Target, a ferredoxin from Hyphomonadaceae: MAYRIHIHRRSTHWAKPSEGNITLDEVKALALKYPYLDFVEREERVGIGQCCGGKVCWTDDNILMGFQFAEGQLTADYVDDETVCRALYLAGLLKAKVQGDEGEFYRAGADGVEHYKS

Starting design, a 91-residue minibinder: MSSPSSDFNERFNNVIRGFYLIVKRMLKKKAIETGNEELYSSMSEEVYELYERLQKEGESAPPEEANEVIARALREFDELLDKLLEKLESQ

Backbone model:
């Protein structure tokens, strides 16, 4: 499994969803508000009569570099400095935090991005 | 202890720094795509000057105006980005 980053409102990204969720409606509203964002709904769903979510994508980038919405979080599989910057932007708009799989949190640094453990 | 001013500053920096870097990447890609790479350097300087001004404005903004300050900053970036992208497309 590749290293991932998560945009969430919980104490940590693996905490129970009841600690805080980004809603699908909030994510869709962002994609409608900004022309450089698109929300691509997934056709395949796991579960009964339920839309599992979709992917927030940048119109200037590959859809694989987008952020998958699931369980009140946005998750990216491709992580480099640019993806973290895009995550920090989205997180700021959603009043959320960006956290990597190893538990580190990200923030804007002097010349890019930096991370820290809480 | 959570300080509203400290939380606002980090959130503002995350949004503005993140978008600044995204705008630069979008402009560079568009400049390459349209064959106008020579224009990127001056466009990057315009974006940096706006970024620095917005950072200064964010540092002095009252925390209770956080959402409005962020929204205004993003509108200014959006307007500059649209202007520069259109310039690249018209060359």
């Amino acid at each position: 499994m590749a290293y991932r980053i998560h945009i969430h409102r919980r104490s940590t990204h693996w905490a129970k969803p009841s600690e805080g969720n980004i809603t699908l409606d909030e994510v869709k509203a962002l994609a409608l508000k900004y022309p450089y964002l698109d929300f691509v709904e997934r056709e395949e769903r796991v579960g009964i009569g339920q839309c599992c979510g979709g992917k927030v994508c940048w119109t200037d980038d590959n859809i694989l570099m987008g952020f998958q919405f699931a369980e009140g979080q946005l998750t990216a599989d491709y992580v480099d400095d640019e993806t973290v910057c895009r995550a920090l932007y989205l997180a700021g708009l959603l009043k959320a935090k960006v956290q990597g799989d190893e538990g580190e949190f990200y923030r804007a640094g002097a010349d890019g991005v930096e991370h820290y453990k809480s | 202890m959570s300080s509203p001013s400290s939380d606002f500053n980090e959130r503002f920096n995350n949004v503005i720094r993140g978008f600044y870097l995204i705008v630069k990447r979008m402009l560079k890609k568009k400049a390459i795509e349209t064959g106008n790479e020579e224009l990127y350097s001056s466009m990057s300087e315009e974006v940096y000057e706006l970024y620095e001004r917005l950072q200064k404005e964010g540092e002095s903004a009252p925390p209770e105006e956080a959402n409005e300050v962020i929204a205004r900053a993003l509108r200014e970036f959006d307007e500059l980005l649209d202007k520069l992208l259109e310039k690249l497309e018209s060359q």

The site centers on a target helix running through Glu82 to Leu93, flanked by strands and loops. The binder meets it mainly with helix 1, assisted by helix 3. Nothing here is measured: all structures and effects on binding are computed. Each variant is compared with the parent sequence, the best design up to that point.

## Variant 1

Q: Evaluate alanine in place of the binder's Val15: better binder, worse binder, or equivalent?

A: A worse binder, by prediction. Val15, in helix 1, rests against the target's Tyr89 and Gly92. With alanine, no reliable bound structure emerges, perhaps because a methyl group fills this space poorly.

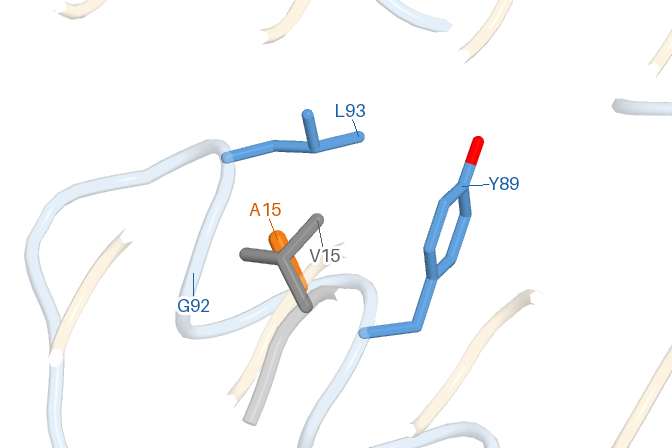
Alanine in place of Val15 near target Tyr89, Gly92 and Leu93, with the old side chain gray, the new one orange and target residues blue. Throughout, dashed lines are the polar contacts of just the one model drawn; only those that persist from model to model count as bonds in the text.

## Variant 2

Q: Verdict on glutamate in place of the binder's Ser6?

A: Predicted to be beneficial. Neither residue at this early helix 1 position keeps steady contact with the target, so contacts do not explain the gain. Glu6 joins the parent sequence.

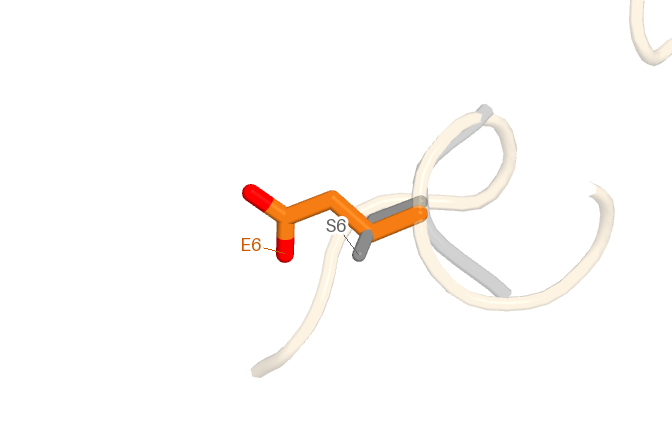
Glutamate in place of Ser6, with no target residue close enough to draw.

## Variant 3

Q: What is the net effect of serine in place of the binder's Arg11 and alanine in place of Val15?

A: A predicted loss in binding. Ser11 still touches the target's Gly92 and Lys95 but lacks arginine's hydrogen bond to the Gly92 backbone. Ala15 keeps Gly92 and trades Tyr89 for Leu93. Farther along, the binder's Arg25 loses its salt bridge to Glu82. Ala15 is unfavorable alone, so serine's share is unclear.

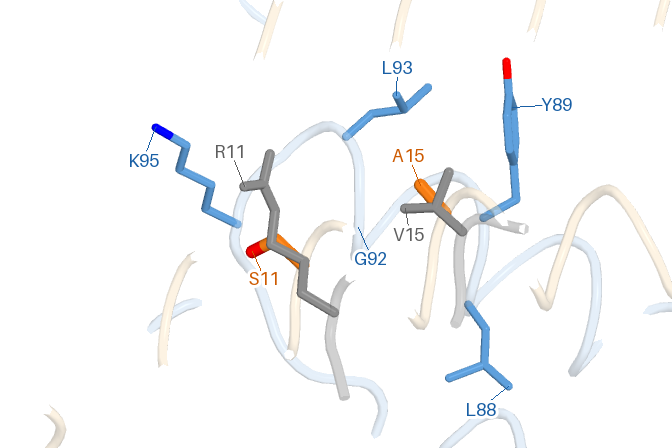
Serine and alanine in place of Arg11 and Val15, near target Tyr89, Gly92, Leu93 and Lys95.

## Variant 4

Q: Compare the parent sequence with a variant carrying leucine in place of Phe19: which binds more tightly?

A: The variant, by prediction. Both side chains pack from helix 1 against the target's Tyr36 and Tyr89. Leucine may fit these rings more comfortably, though the unchanged partners leave the reason open. Leu19 is carried forward.

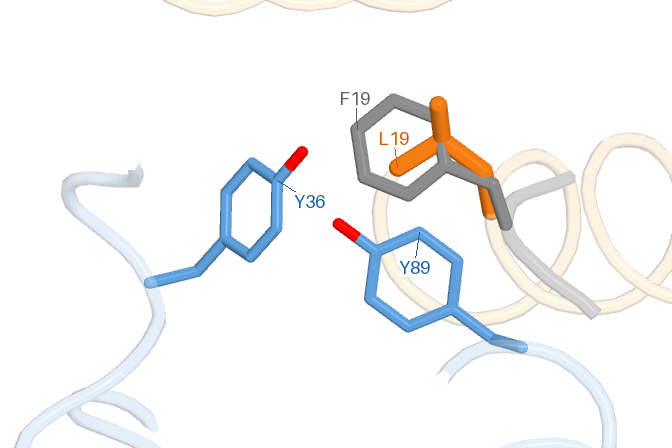
Leucine in place of Phe19, beside target Tyr36 and Tyr89.

## Variant 5

Q: Evaluate glutamine in place of the binder's Asn14 with lysine in place of Arg25: better, worse, or equivalent?

A: Predicted to be far worse. In the parent, Asn14 touches the target's Leu88 and hydrogen-bonds to the Ala108 backbone, while Arg25 forms salt bridges with Asp61 and Glu82. Both helix 1 substitutions are conservative, yet the variant has no dependable placement. Their effects cannot be separated.

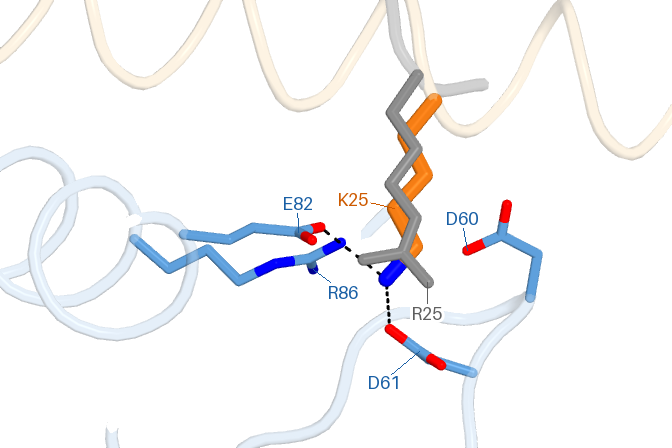
Lysine in place of Arg25, near target Asp60, Asp61, Glu82 and Arg86.

## Variant 6

Q: Verdict on serine in place of the binder's Met26?

A: Strongly detrimental, by prediction. Met26, in helix 1, lies against the target's Tyr36 and Asp60. Serine hydrogen-bonds to Asp60 but gives up that packing, and the binder's Leu19 also loses Tyr36. A small polar group apparently cannot replace the bulk.

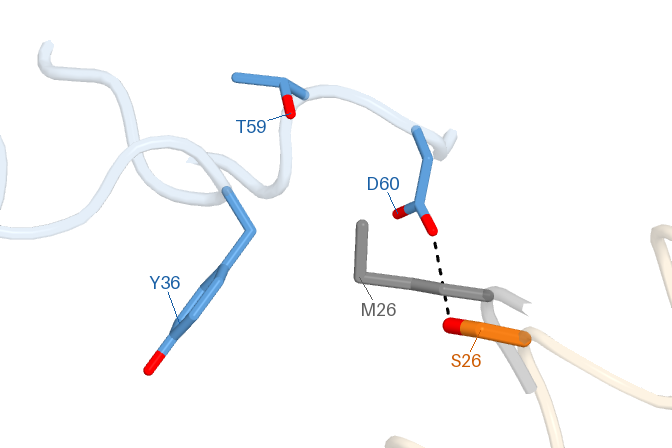
Serine in place of Met26, near target Tyr36, Thr59 and Asp60.

## Variant 7

Q: What is the net effect of asparagine in place of the binder's Arg25?

A: Essentially none is predicted. A hydrogen bond to the target's Glu82 replaces the salt bridges to Asp61 and Glu82. Removing the charge also ends a likely repulsion from the target's Arg86, which may offset the loss. The parent keeps Arg25.

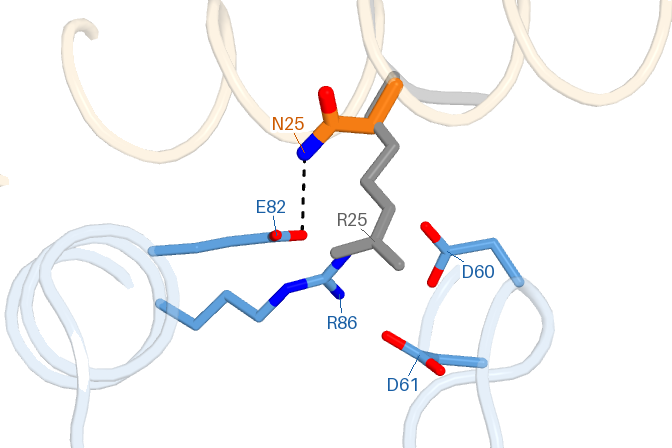
Asparagine in place of Arg25, near target Asp61, Glu82 and Arg86.

## Variant 8

Q: Compare the parent sequence with a variant carrying isoleucine in place of Arg11 and tryptophan in place of Arg25: which binds more tightly?

A: The parent, by a wide predicted margin. The variant finds no convincing bound arrangement. Isoleucine cannot supply Arg11's hydrogen bond to the target's Gly92, and tryptophan brings a large ring to the charged patch around Asp61 and Glu82. Either could be responsible.

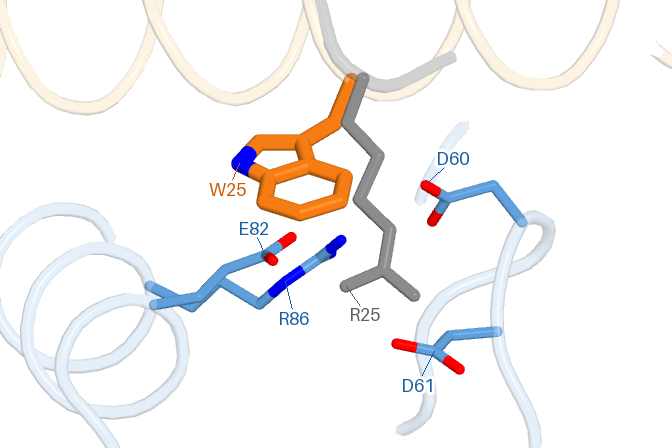
Tryptophan in place of Arg25, overlaid on the parent's pose near target Asp61, Glu82 and Arg86.

## Variant 9

Q: Evaluate leucine in place of the binder's Arg25 with arginine in place of Lys29: better, worse, or equivalent?

A: A far worse binder is predicted. Leu25 touches the target's Glu82 without any polar bond. Lys29, also in helix 1, hydrogen-bonds to the Asp60 backbone, whereas Arg29 only grazes Asp60 and Asp61. Together they may leave this acidic patch short of polar partners.

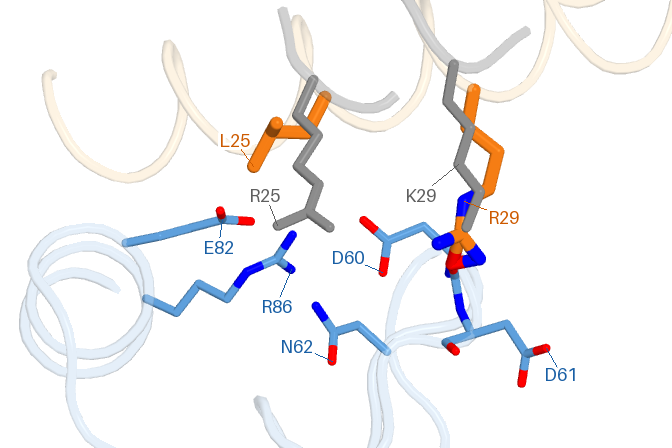
Leucine and arginine in place of Arg25 and Lys29, near target Asp60, Asp61 and Glu82.

## Variant 10

Q: Verdict on threonine in place of the binder's Arg17 with phenylalanine in place of Leu74?

A: Predicted to be highly detrimental. In the parent, Arg17 of helix 1 contacts the target's Ala108 and hydrogen-bonds to the Gly109 backbone, while Leu74 of helix 3 meets Leu93. The variant's position is uncertain. Threonine may be too short, or phenylalanine too bulky.

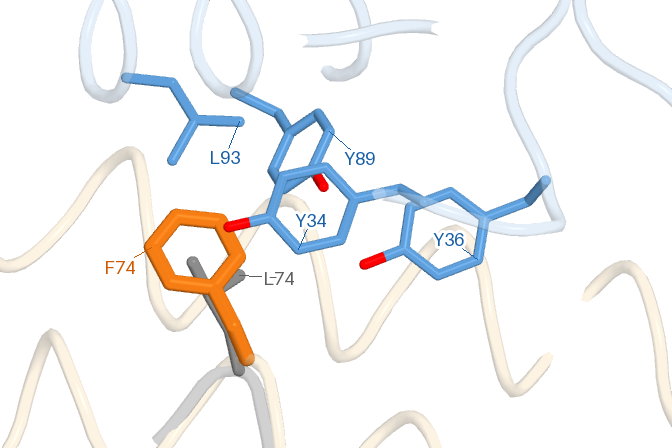
Phenylalanine in place of Leu74, overlaid on the parent's pose near target Tyr36, Tyr89 and Leu93.

## Variant 11

Q: What is the net effect of leucine in place of the binder's Glu10?

A: A large predicted loss. Glu10, in helix 1, forms a salt bridge with the target's Lys97 and lies against Arg107. Leucine keeps only the Arg107 contact, which suggests that the negative charge matters here.

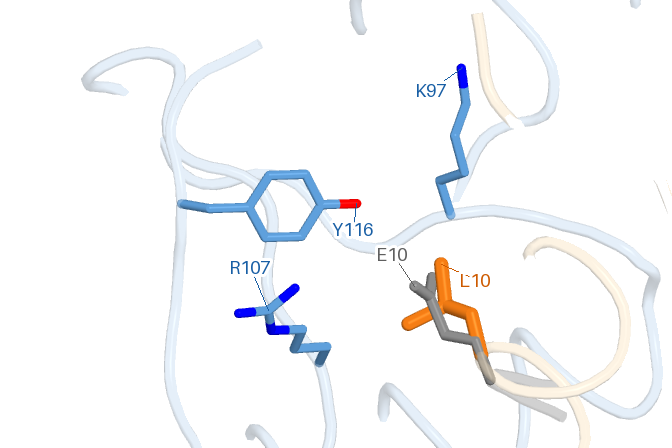
Leucine in place of Glu10, near target Lys97, Arg107 and Tyr116.

## Variant 12

Q: Compare the parent sequence with a variant carrying arginine in place of Glu10: which binds more tightly?

A: The parent is predicted to, by far. No trustworthy complex emerges for the variant. Arginine removes the acid that pairs with the target's Lys97 and probably repels both Lys97 and Arg107.

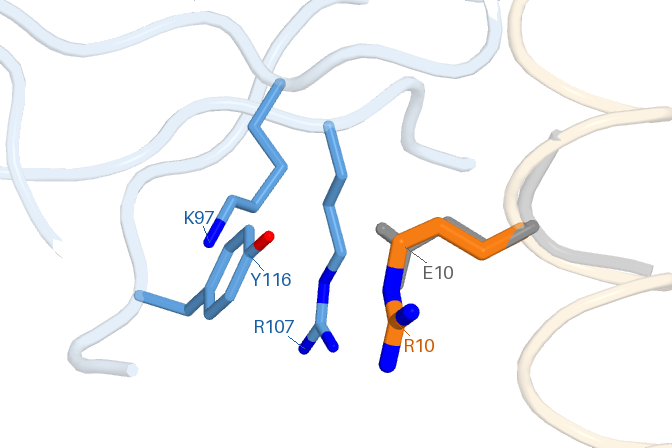
Arginine in place of Glu10, near target Lys97, Arg107 and Tyr116.

## Variant 13

Q: Evaluate valine in place of the binder's Arg17: better, worse, or equivalent?

A: Worse, by prediction. Valine keeps contact with the target's Ala108, but its side chain cannot hydrogen-bond to Gly109. A new bond from the binder's Asn13 to the Ala108 backbone seemingly fails to compensate. Valine's branched shape may also suit the helix less well.

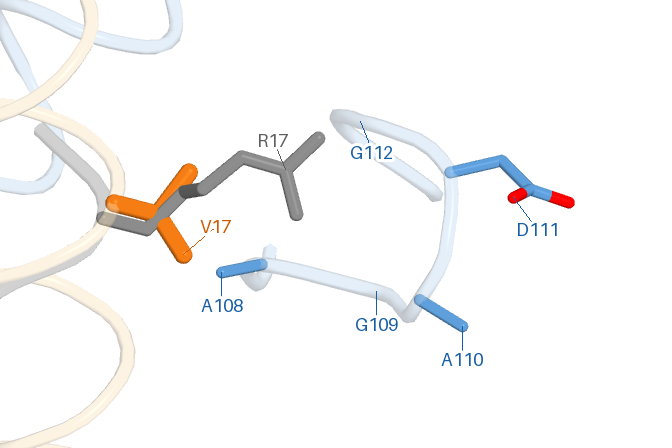
Valine in place of Arg17, near target Ala108, Gly109 and Gly112.

## Variant 14

Q: Verdict on isoleucine in place of the binder's Glu10 with tyrosine in place of Arg25?

A: Strongly detrimental, as modelled. The variant lacks a reliable placement, and neither new side chain can form the parent's salt bridges to the target's Lys97, Asp61 and Glu82. Losing Glu10 could suffice, so this says little about tyrosine.

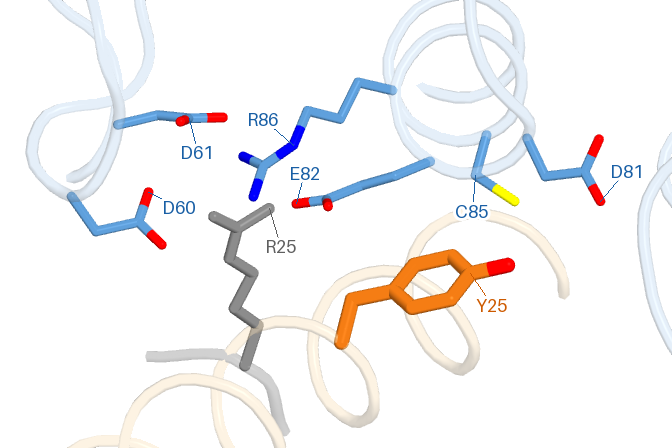
Tyrosine in place of Arg25, near target Asp61, Glu82 and Arg86.

## Variant 15

Q: What is the net effect of methionine in place of the binder's Leu21 and aspartate in place of Asn67?

A: A large predicted gain. In helix 1, Leu21 touches the target's Cys85, while the longer methionine also reaches Glu82. In helix 3, Asn67 only brushes the target's Lys95, whereas aspartate forms a salt bridge with it. Either or both may explain the gain, which comes although the binder's Val15 loses Tyr89 and Arg17 loses its Gly109 bond. Both substitutions are kept.

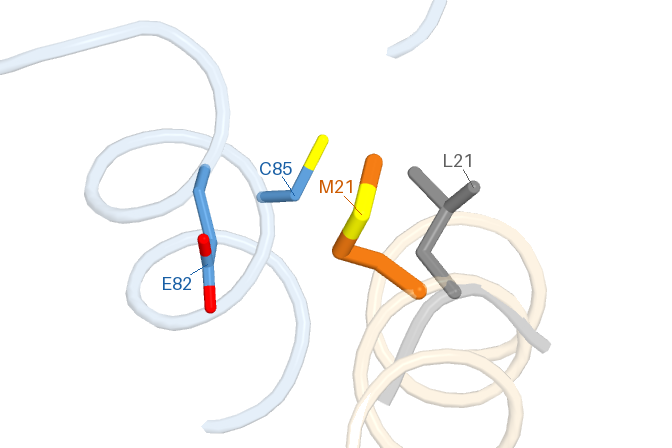
Methionine in place of Leu21, beside target Glu82 and Cys85.

## Variant 16

Q: Compare the parent sequence with a variant carrying tyrosine in place of Met26 and glutamate in place of Asp67: which binds more tightly?

A: The variant, by prediction. Tyr26 retains methionine's contacts with the target's Tyr36 and Asp60, adds Pro35, and makes a backbone hydrogen bond with Asp60. Glu67 preserves the Lys95 salt bridge, and the binder's Arg25 gains one to Asp60. Broader packing by the ring is plausible, but neither substitution is tested alone. Both are kept.

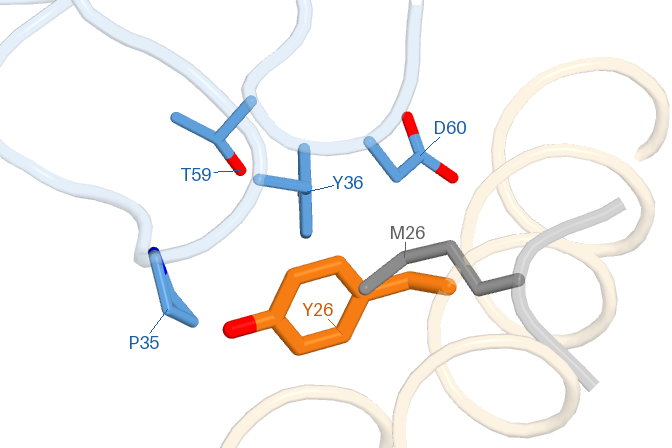
Tyrosine in place of Met26, near target Pro35, Tyr36 and Asp60.

## What the target wants

The best design overall is variant 16: MSSPSEDFNERFNNVIRGLYMIVKRYLKKKAIETGNEELYSSMSEEVYELYERLQKEGESAPPEEAEEVIARALREFDELLDKLLEKLESQ

It differs from the start at Glu6, Leu19, Met21, Tyr26 and Glu67, and is predicted to bind far better, with a confidently modelled interface.

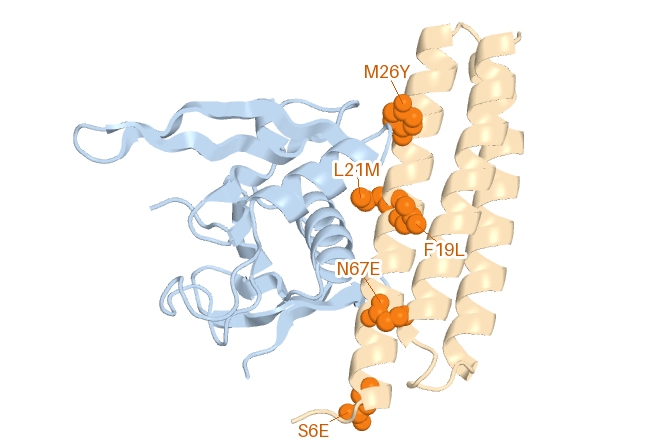
The final complex, with the target pale blue, the binder pale orange and side chains that differ from the start as orange spheres.

The predictions favor a nonpolar core against the target's helix: the binder's Val15 on Gly92, Leu19 on Tyr89, Met21 on Cys85 and Leu74 on Leu93. Ile22, never varied, nestles among the target's Tyr36, Trp58, Arg86 and Tyr89. Position 26 appears to need bulk against Tyr36 and Asp60.

Around this core, they favor acids facing the target's basic residues: Glu10 toward Lys97 and Arg107, and an acid at 67 toward Lys95. The binder's Arg11, Asn14 and Arg17 hydrogen-bond to the target's backbone, though only Arg17 is tested alone. Facing the acidic patch, position 25 accepts arginine or asparagine; other replacements fare badly, but only alongside other substitutions. Glu6 is favored for reasons the contacts do not show.

The predictions argue against shrinking Val15 or residue 26, placing valine at 17, and making position 10 nonpolar or positive.